# Tuning a nanobody against a Campylobacter mercury transporter

Target, a Campylobacter mercury transporter (possibly a single domain): MKKLFLSFLCLSSFVLADQTYYLNVKNMNCGGCARNIEKLSNTVATVISMNYDLQTKDVNLTIKDNDDIKKVLNIIEEKGYKVKLKD

Starting nanobody: QVQLVESGGGLVQAGGSLRLSCAASGATSDLLSITWFRQAPGKEREFVAAVSLELPYTTYLPSVKGRFTISRDNAKNTVYLQMSSLKPEDTAVYYCGGSELYFARAEKRIDYWGQGTQVTVSS

Predicted starting complex, target first:
């Protein structure tokens, strides 16, 4: 019963599927930078998850489907981060 | 590293048209946007129009919106500013600026500058 209801709700939520973007942030040099990027992203989008690697400067950012990645790119650039959207 | 060369300026009558070109060469792999600025005598350099080279994004100074169109030809590494319905107040030196940012509407965000091209609009 509980698993069936959770599965139904999960399927309904996934109809509005979240979008994952692959970014490189050249000057993300510390964990504090990554947390600031997540905080800034959350001001213009709903961030579902963010994973990062400080050696490669790669960021995997998942936001809600109806949110605009261009707004996220803009707000983190305003803070002085050099971001590129990966293929 | 990145060189920007403007061309297409000149003298034109009010109501006329010009197309400016900004050709990029050199190490352009990190170049993400091109922005046109202009500077009239005795005035500060002002933003005119910008285009992202990889995203579907353009933006314009309100006073030129509908008269100017910015476009890109990525195969030629060239950005164009088509200027129509020109007015004497459009008279200025026009500069293209290149940025390693997607969105660069302010001078402080520009990494590379062209030499400028004069546009003169007579009444």
């Amino acid at each position: 019963m509980k698993k069936l209801f959770l599965s139904f709700l999960c399927l309904s939520s996934f109809v509005l599927a979240d979008q994952t973007y692959y970014l490189n942030v050249k000057n993300m040099n510390c964990g504090g930078c990554a947390r600031n990027i997540e905080k800034l992203s959350n001001t213009v989008a709903t961030v579902i998850s963010m994973n990062y690697d400080l050696q490669t400067k790669d960021v995997n950012l998942t936001i809600k489907d109806n949110d605009d990645i261009k707004k996220v790119l803009n707000i983190i650039e305003e803070k002085g981060y050099k971001v590129k959207l990966k293929d | 590293q990145v060189q920007l060369v403007e061309s297409g300026g000149g003298l034109v009558q009010a109501g006329g048209s010009l197309r400016l070109s900004c050709a990029a060469s050199g190490a352009t792999s990190d170049l993400l946007s091109i922005t046109w600025f202009r500077q009239a005598p005795g005035k500060e350099r002002e933003f005119v129009a910008a285009v992202s080279l990889e995203l579907p994004y353009t933006t314009y100074l309100p006073s030129v919106k509908g008269r100017f169109t910015i476009s890109r030809d990525n195969a030629k590494n060239t950005v164009y500013l088509q200027m129509s319905s020109l007015k004497p107040e459009d008279t200025a030196v026009y500069y293209c600026g290149g940025s390693e940012l997607y969105f660069a509407r302010a001078e402080k965000r520009i990494d590379y500058w062209g030499q400028g091209t004069q546009v003169t609009v007579s009444s």

The site joins a helical surface of the target (K70, L73, N74, E77) to strand residues (N24, V83, K84, L85) and nearby loops (K26, Y81, K82). It is rich in lysines, which offer both charged tips and nonpolar stems. The nanobody meets it with its three binding loops, CDR1, CDR2 and CDR3.

All structures and binding effects here are computed, not measured. Numbering runs sequentially along each chain, without an antibody scheme. Mutations are always in the binder, and each design is compared with the parent sequence, the best one so far.

## Design 1: L32E + Y102Q

L32 in CDR1 grazes target V83 and K84. Y102 in CDR3 rests against target L73, E77 and K84, and hydrogen-bonds to the L85 backbone and, through its own backbone, to E77.

Predicted affinity decreases sharply, and no reliable bound structure emerges. Glutamine probably cannot replace the ring's packing, though the new charge at 32 may contribute.

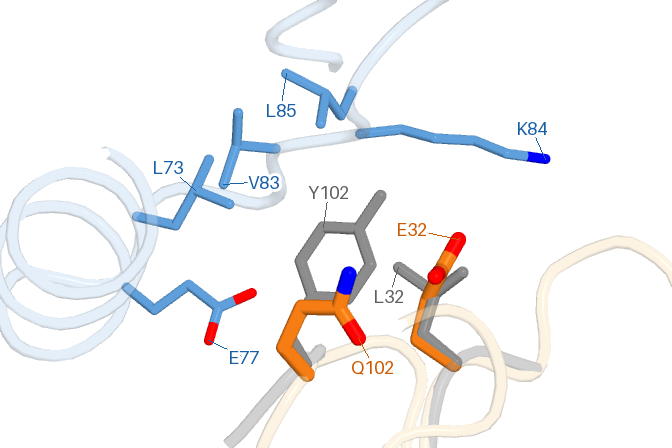
Y102Q and L32E overlaid on the parent's pose near target L73, E77 and V83 to L85, with old side chains gray, new ones orange and target residues blue. These views use one predicted model apiece and draw its polar contacts as dashes; the text counts only contacts that most of the models share.

## Design 2: S29N + F103L

S29 in CDR1 makes a backbone hydrogen bond to target K84. F103 in CDR3 lies against target K70, L73 and N74, with its backbone bonded to E77.

The pair is predicted to diminish binding greatly. The binder's placement is uncertain, but leucine may cover the helix less well than a flat ring.

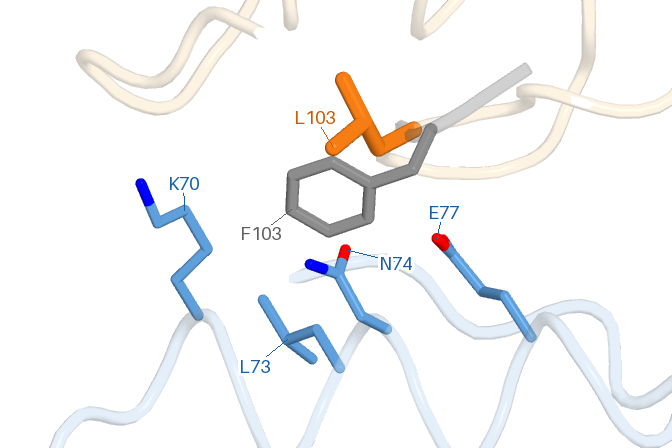
F103L beside target K70, L73, N74 and E77.

## Design 3: P56A + E100I

P56 in CDR2 brushes target K70, while E100 in CDR3 forms salt bridges with target K26 and K82.

These mutations are predicted to destabilize the complex, leaving its geometry unresolved. Isoleucine cannot pair with the lysines, a plausible cost, and removing proline may also loosen CDR2.

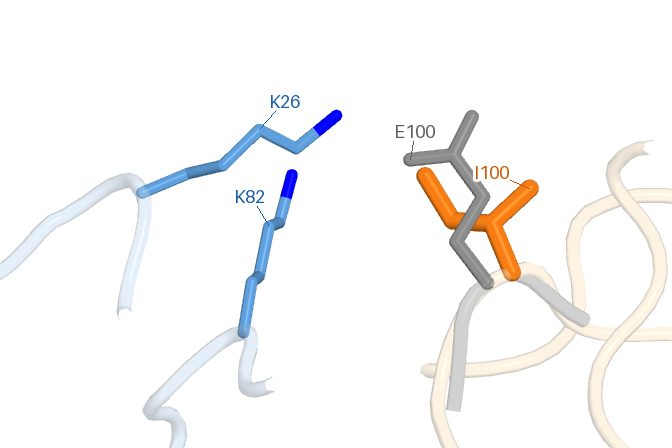
E100I with target K26 and K82.

## Design 4: S29Q + F103L

S29, whose backbone bonds to target K84, now becomes glutamine, and leucine again replaces F103 on the target helix.

A large decrease in predicted affinity follows, with no dependable contacts to inspect. Suspicion falls on F103L, shared with design 2, although both designs also alter position 29.

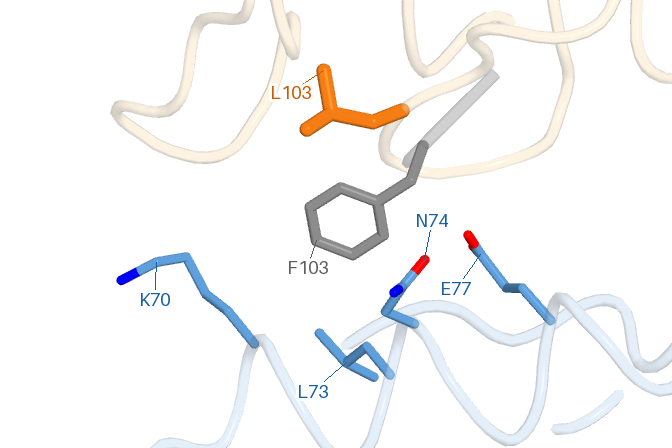
F103L overlaid on the parent's pose near target K70, L73, N74 and E77.

## Design 5: L32F + Y102L

L32, at the edge of target V83 and K84, gains a ring. Y102 gives up the ring that contacts target L73, E77, K84 and L85.

The complex is predicted to be strongly destabilized, and the binder cannot be placed confidently. Hydrophobicity alone may be insufficient at 102, since leucine's side chain cannot hydrogen-bond. Crowding at 32 is also possible.

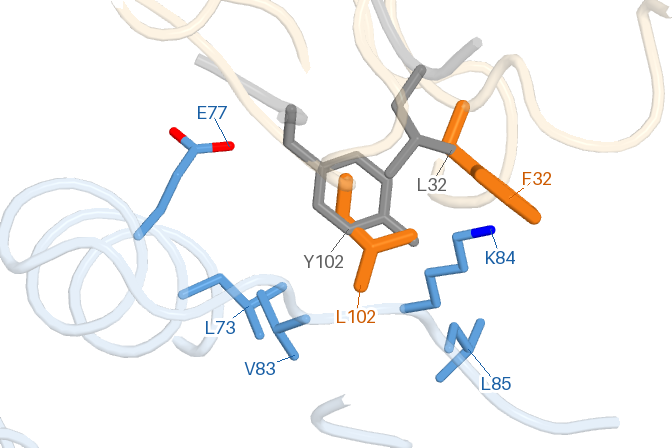
Y102L and L32F near target L73, E77 and V83 to L85.

## Design 6: L32R + E100D + L101Y + Y102Q

L32 borders target V83 and K84. In CDR3, E100 pairs with target K26 and K82, L101 leans on target E77 and K82, and Y102 spans helix and strand.

Together the mutations are predicted to diminish binding severely. Without a trustworthy structure the cause is open: Y102Q recurs, aspartate shortens the reach at 100, and R32 may repel target K84.

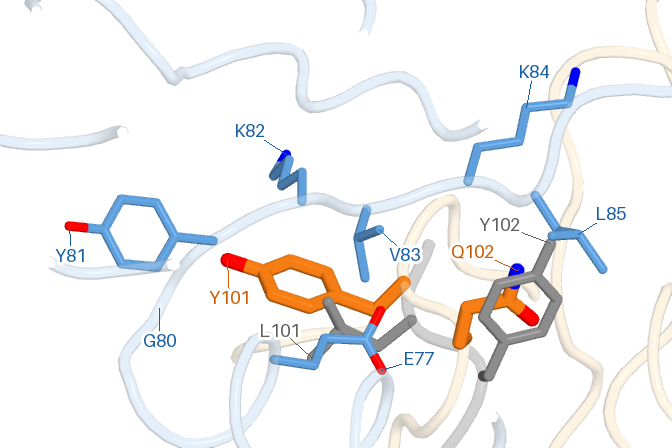
Y102Q and L101Y with target E77 and G80 to L85.

## Design 7: S29D + E54Q + P56R + Y102N

S29 bonds through its backbone to target K84. In CDR2, E54 and P56 only skim target K84 and K70, respectively. Y102 reaches past target L73 to the L85 backbone.

Predicted affinity increases, and this becomes the parent sequence.

N102 keeps the backbone bond to target E77 and adds hydrogen bonds to E77 and the V83 backbone. Q54 takes over bonding to the target L85 backbone, while L55 gains contact with target L73 and Y57 with target K70. D29 has only a faint contact and R56 none that persists. The amides at 54 and 102 plausibly divide the tyrosine's job, though no mutation is tested alone.

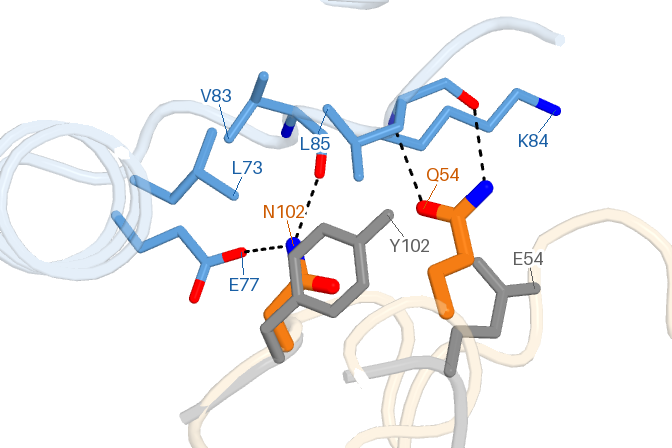
Y102N and E54Q among target L73, E77 and V83 to L85.

## Design 8: R56Q + A106R

Neither R56 in CDR2 nor A106 in CDR3 touches the target consistently.

The change is predicted to boost binding, and both mutations are carried forward. The new residues make no lasting contact either, so the interface does not explain the gain.

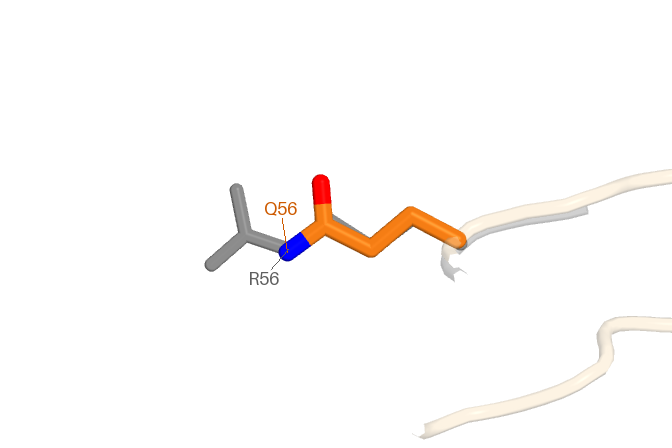
R56Q, with no target residue near enough to draw.

## Design 9: Y57F + L101E + N102F + F103Y

Y57 contacts target K70, and L101 contacts target E77 and K82. N102 bonds to target E77 and V83, while F103 covers the helix.

Predicted affinity falls steeply, with no clear binding arrangement. Likely costs include losing the amide's hydrogen bonds at 102 and placing E101 near the like charge of target E77.

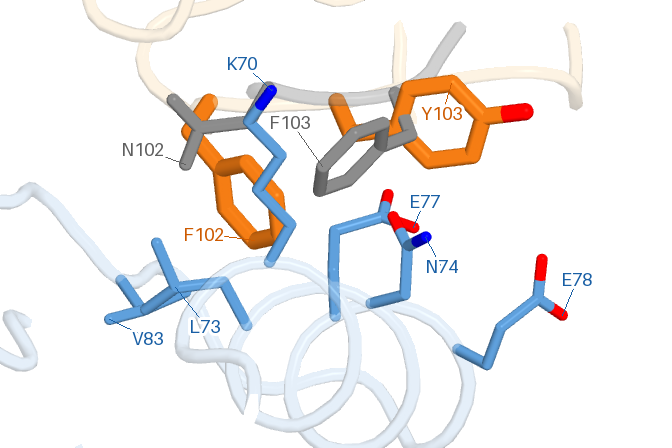
N102F and F103Y near target K70, L73, N74, E77, E78 and V83.

## Design 10: L55I + F103T

L55 in CDR2 and F103 both sit against target K70 and L73, with F103 also reaching target N74 and E77.

This design is predicted to destabilize the complex greatly and yields no reliable structure. Threonine probably leaves much of the shared patch uncovered, and isoleucine's different branching may add to the mismatch.

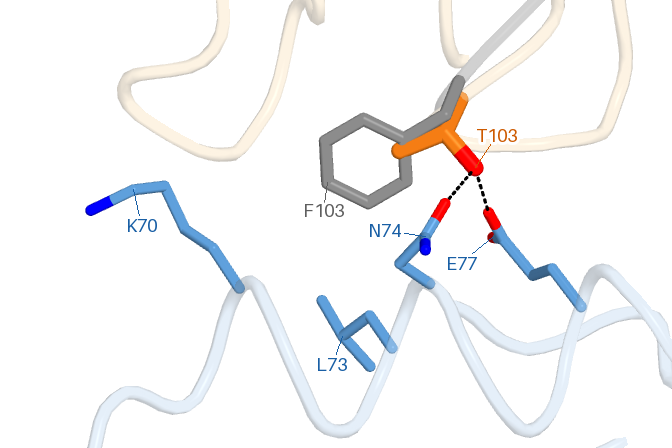
F103T facing target K70, L73, N74 and E77.

## Design 11: D30W + R109Q

D30 in CDR1 forms salt bridges with target K26 and K84. R109 in CDR3 lightly contacts target N74, E77 and E78.

The pair is predicted to stabilize the complex and joins the parent sequence.

W30 spreads across target N24, K26, K82, V83 and K84, whereas Q109 has no persistent contact. D29 gains a backbone bond to target K84, and E100 replaces L101 in packing against target K82. Covering the lysine stems with a broad ring may be worth more here than pairing with their charges, although R109Q could contribute.

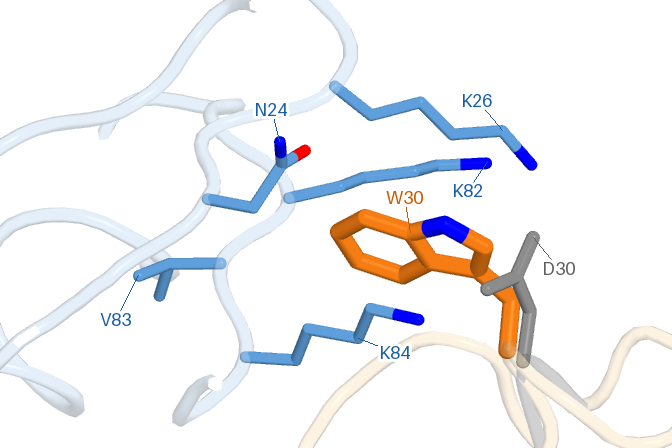
D30W with target N24, K26 and K82 to K84.

## Design 12: F103L + D111K

F103 occupies the helical patch at target K70, L73 and N74. D111 in CDR3 just reaches target K82.

Predicted affinity decreases markedly. L103 no longer holds onto the target, supporting the idea that this patch needs the ring. K111 also lands near target K26, so charge repulsion may share the blame.

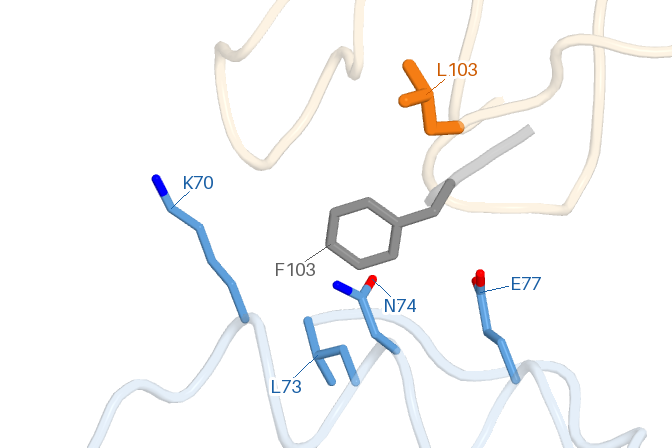
F103L alongside target K70, L73, N74 and E77.

## Design 13: Y57I + N102D

Y57 rests on target K70, and N102 hydrogen-bonds to target E77 and the V83 backbone.

These substitutions are predicted to diminish binding greatly. I57 still contacts target K70, but F103 loses that contact. D102 retains its backbone bond to target E77 while losing the amide's bonds and bringing a negative charge close. Replacing a hydrogen-bond donor with an acid is the likely problem, despite a new salt bridge from D111 to target K82.

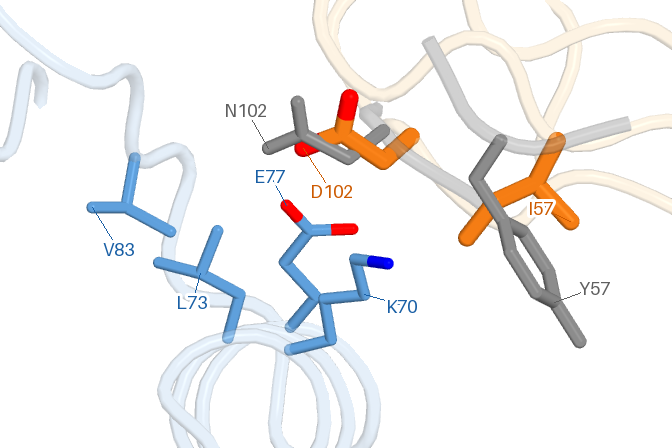
N102D and Y57I near target K70, L73, E77 and V83.

## Design 14: W30D + N102Y

Both positions return to their starting residues. W30 currently covers the patch around target K26 and K84, and N102 links target E77 and V83.

The result is a large drop in predicted affinity. D30 and Y102 recover their earlier contacts, and R105 and R106 gain salt bridges to target E78, but Q54 loses its hold on target L85. Tyrosine may compete with Q54 there, and the added salt bridges apparently cannot offset what is lost.

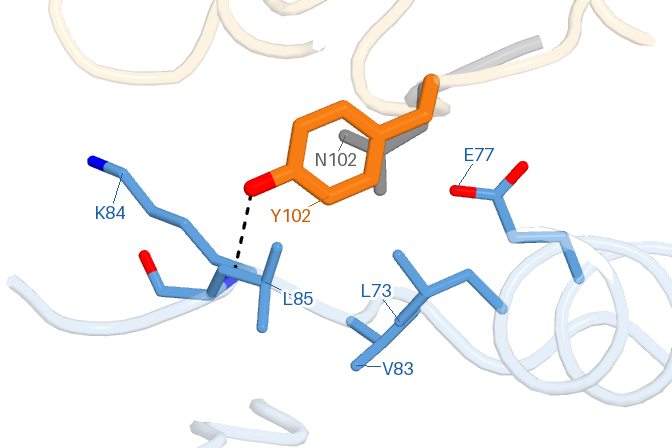
N102Y amid target L73, E77 and V83 to L85.

## Design 15: D29G + W30Y + L101A + N102L

D29 bonds through its backbone to target K84, beside the patch covered by W30. L101 and N102 contact target E77, and N102 also bonds to target V83.

Strong destabilization is predicted, with the binder's position uncertain. Leucine removes the amide at 102, while the smaller residues elsewhere may reduce packing and loosen CDR1.

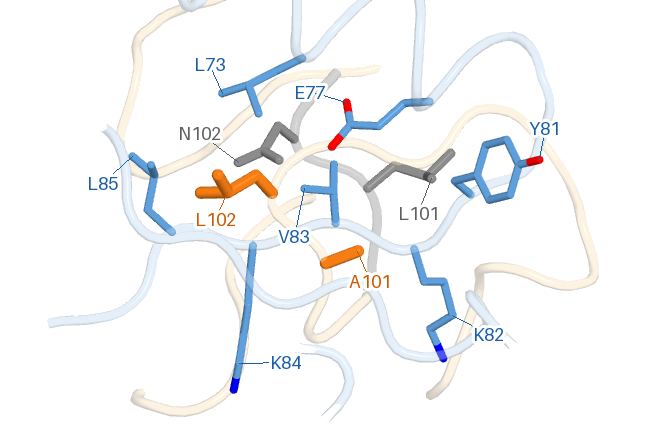
N102L and L101A with target L73, E77 and Y81 to L85.

## Design 16: E100K + L101F + F103V + D111S

E100 pairs with target K26 and K82, L101 touches target E77, F103 lies on the helix, and D111 grazes target K82.

Predicted affinity decreases steeply, and no convincing complex emerges. K100 probably repels the target lysines and valine may be too small at 103, but the effects cannot be separated.

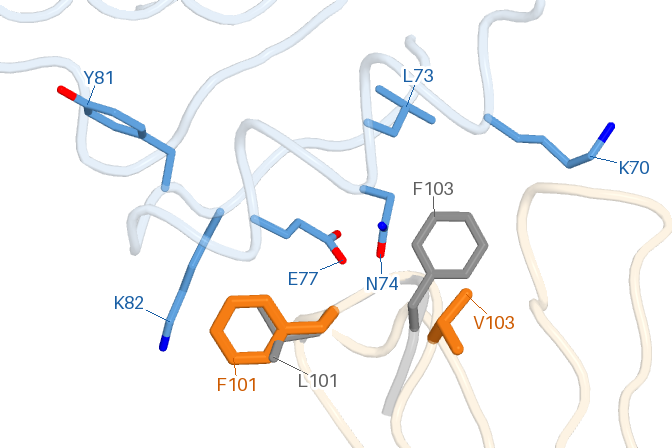
F103V and L101F overlaid on the parent's pose near target K70, L73, N74, E77, Y81 and K82.

## The final sequence and what the target wants

Design 11 is the best overall, with predicted affinity far above the start. It carries S29D + D30W + E54Q + P56Q + Y102N + A106R + R109Q.

Final nanobody: QVQLVESGGGLVQAGGSLRLSCAASGATDWLLSITWFRQAPGKEREFVAAVSLQLQYTTYLPSVKGRFTISRDNAKNTVYLQMSSLKPEDTAVYYCGGSELNFARREKQIDYWGQGTQVTVSS

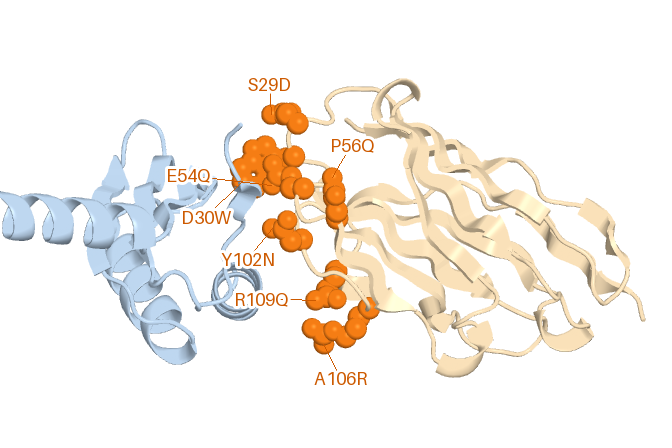
The final complex, with the target pale blue, the binder pale orange and side chains that differ from the start as orange spheres.

The predictions favor a CDR3 with glutamate at 100 for target K26 and K82, leucine at 101 against target E77, a short neutral amide at 102 linking target E77 and V83, and phenylalanine at 103 on the helix. Around that core, they favor a broad aromatic ring at 30 over the lysine stems, an amide at 54 for the target L85 backbone, and packing by L55 and Y57 around target K70.

They disfavor smaller, nonaromatic residues at 103, an acid or a bulkier residue at 102, loss of the negative charge at 100, and positive charges near target K26 and K82. Because every design changes several residues, each of these preferences remains an inference.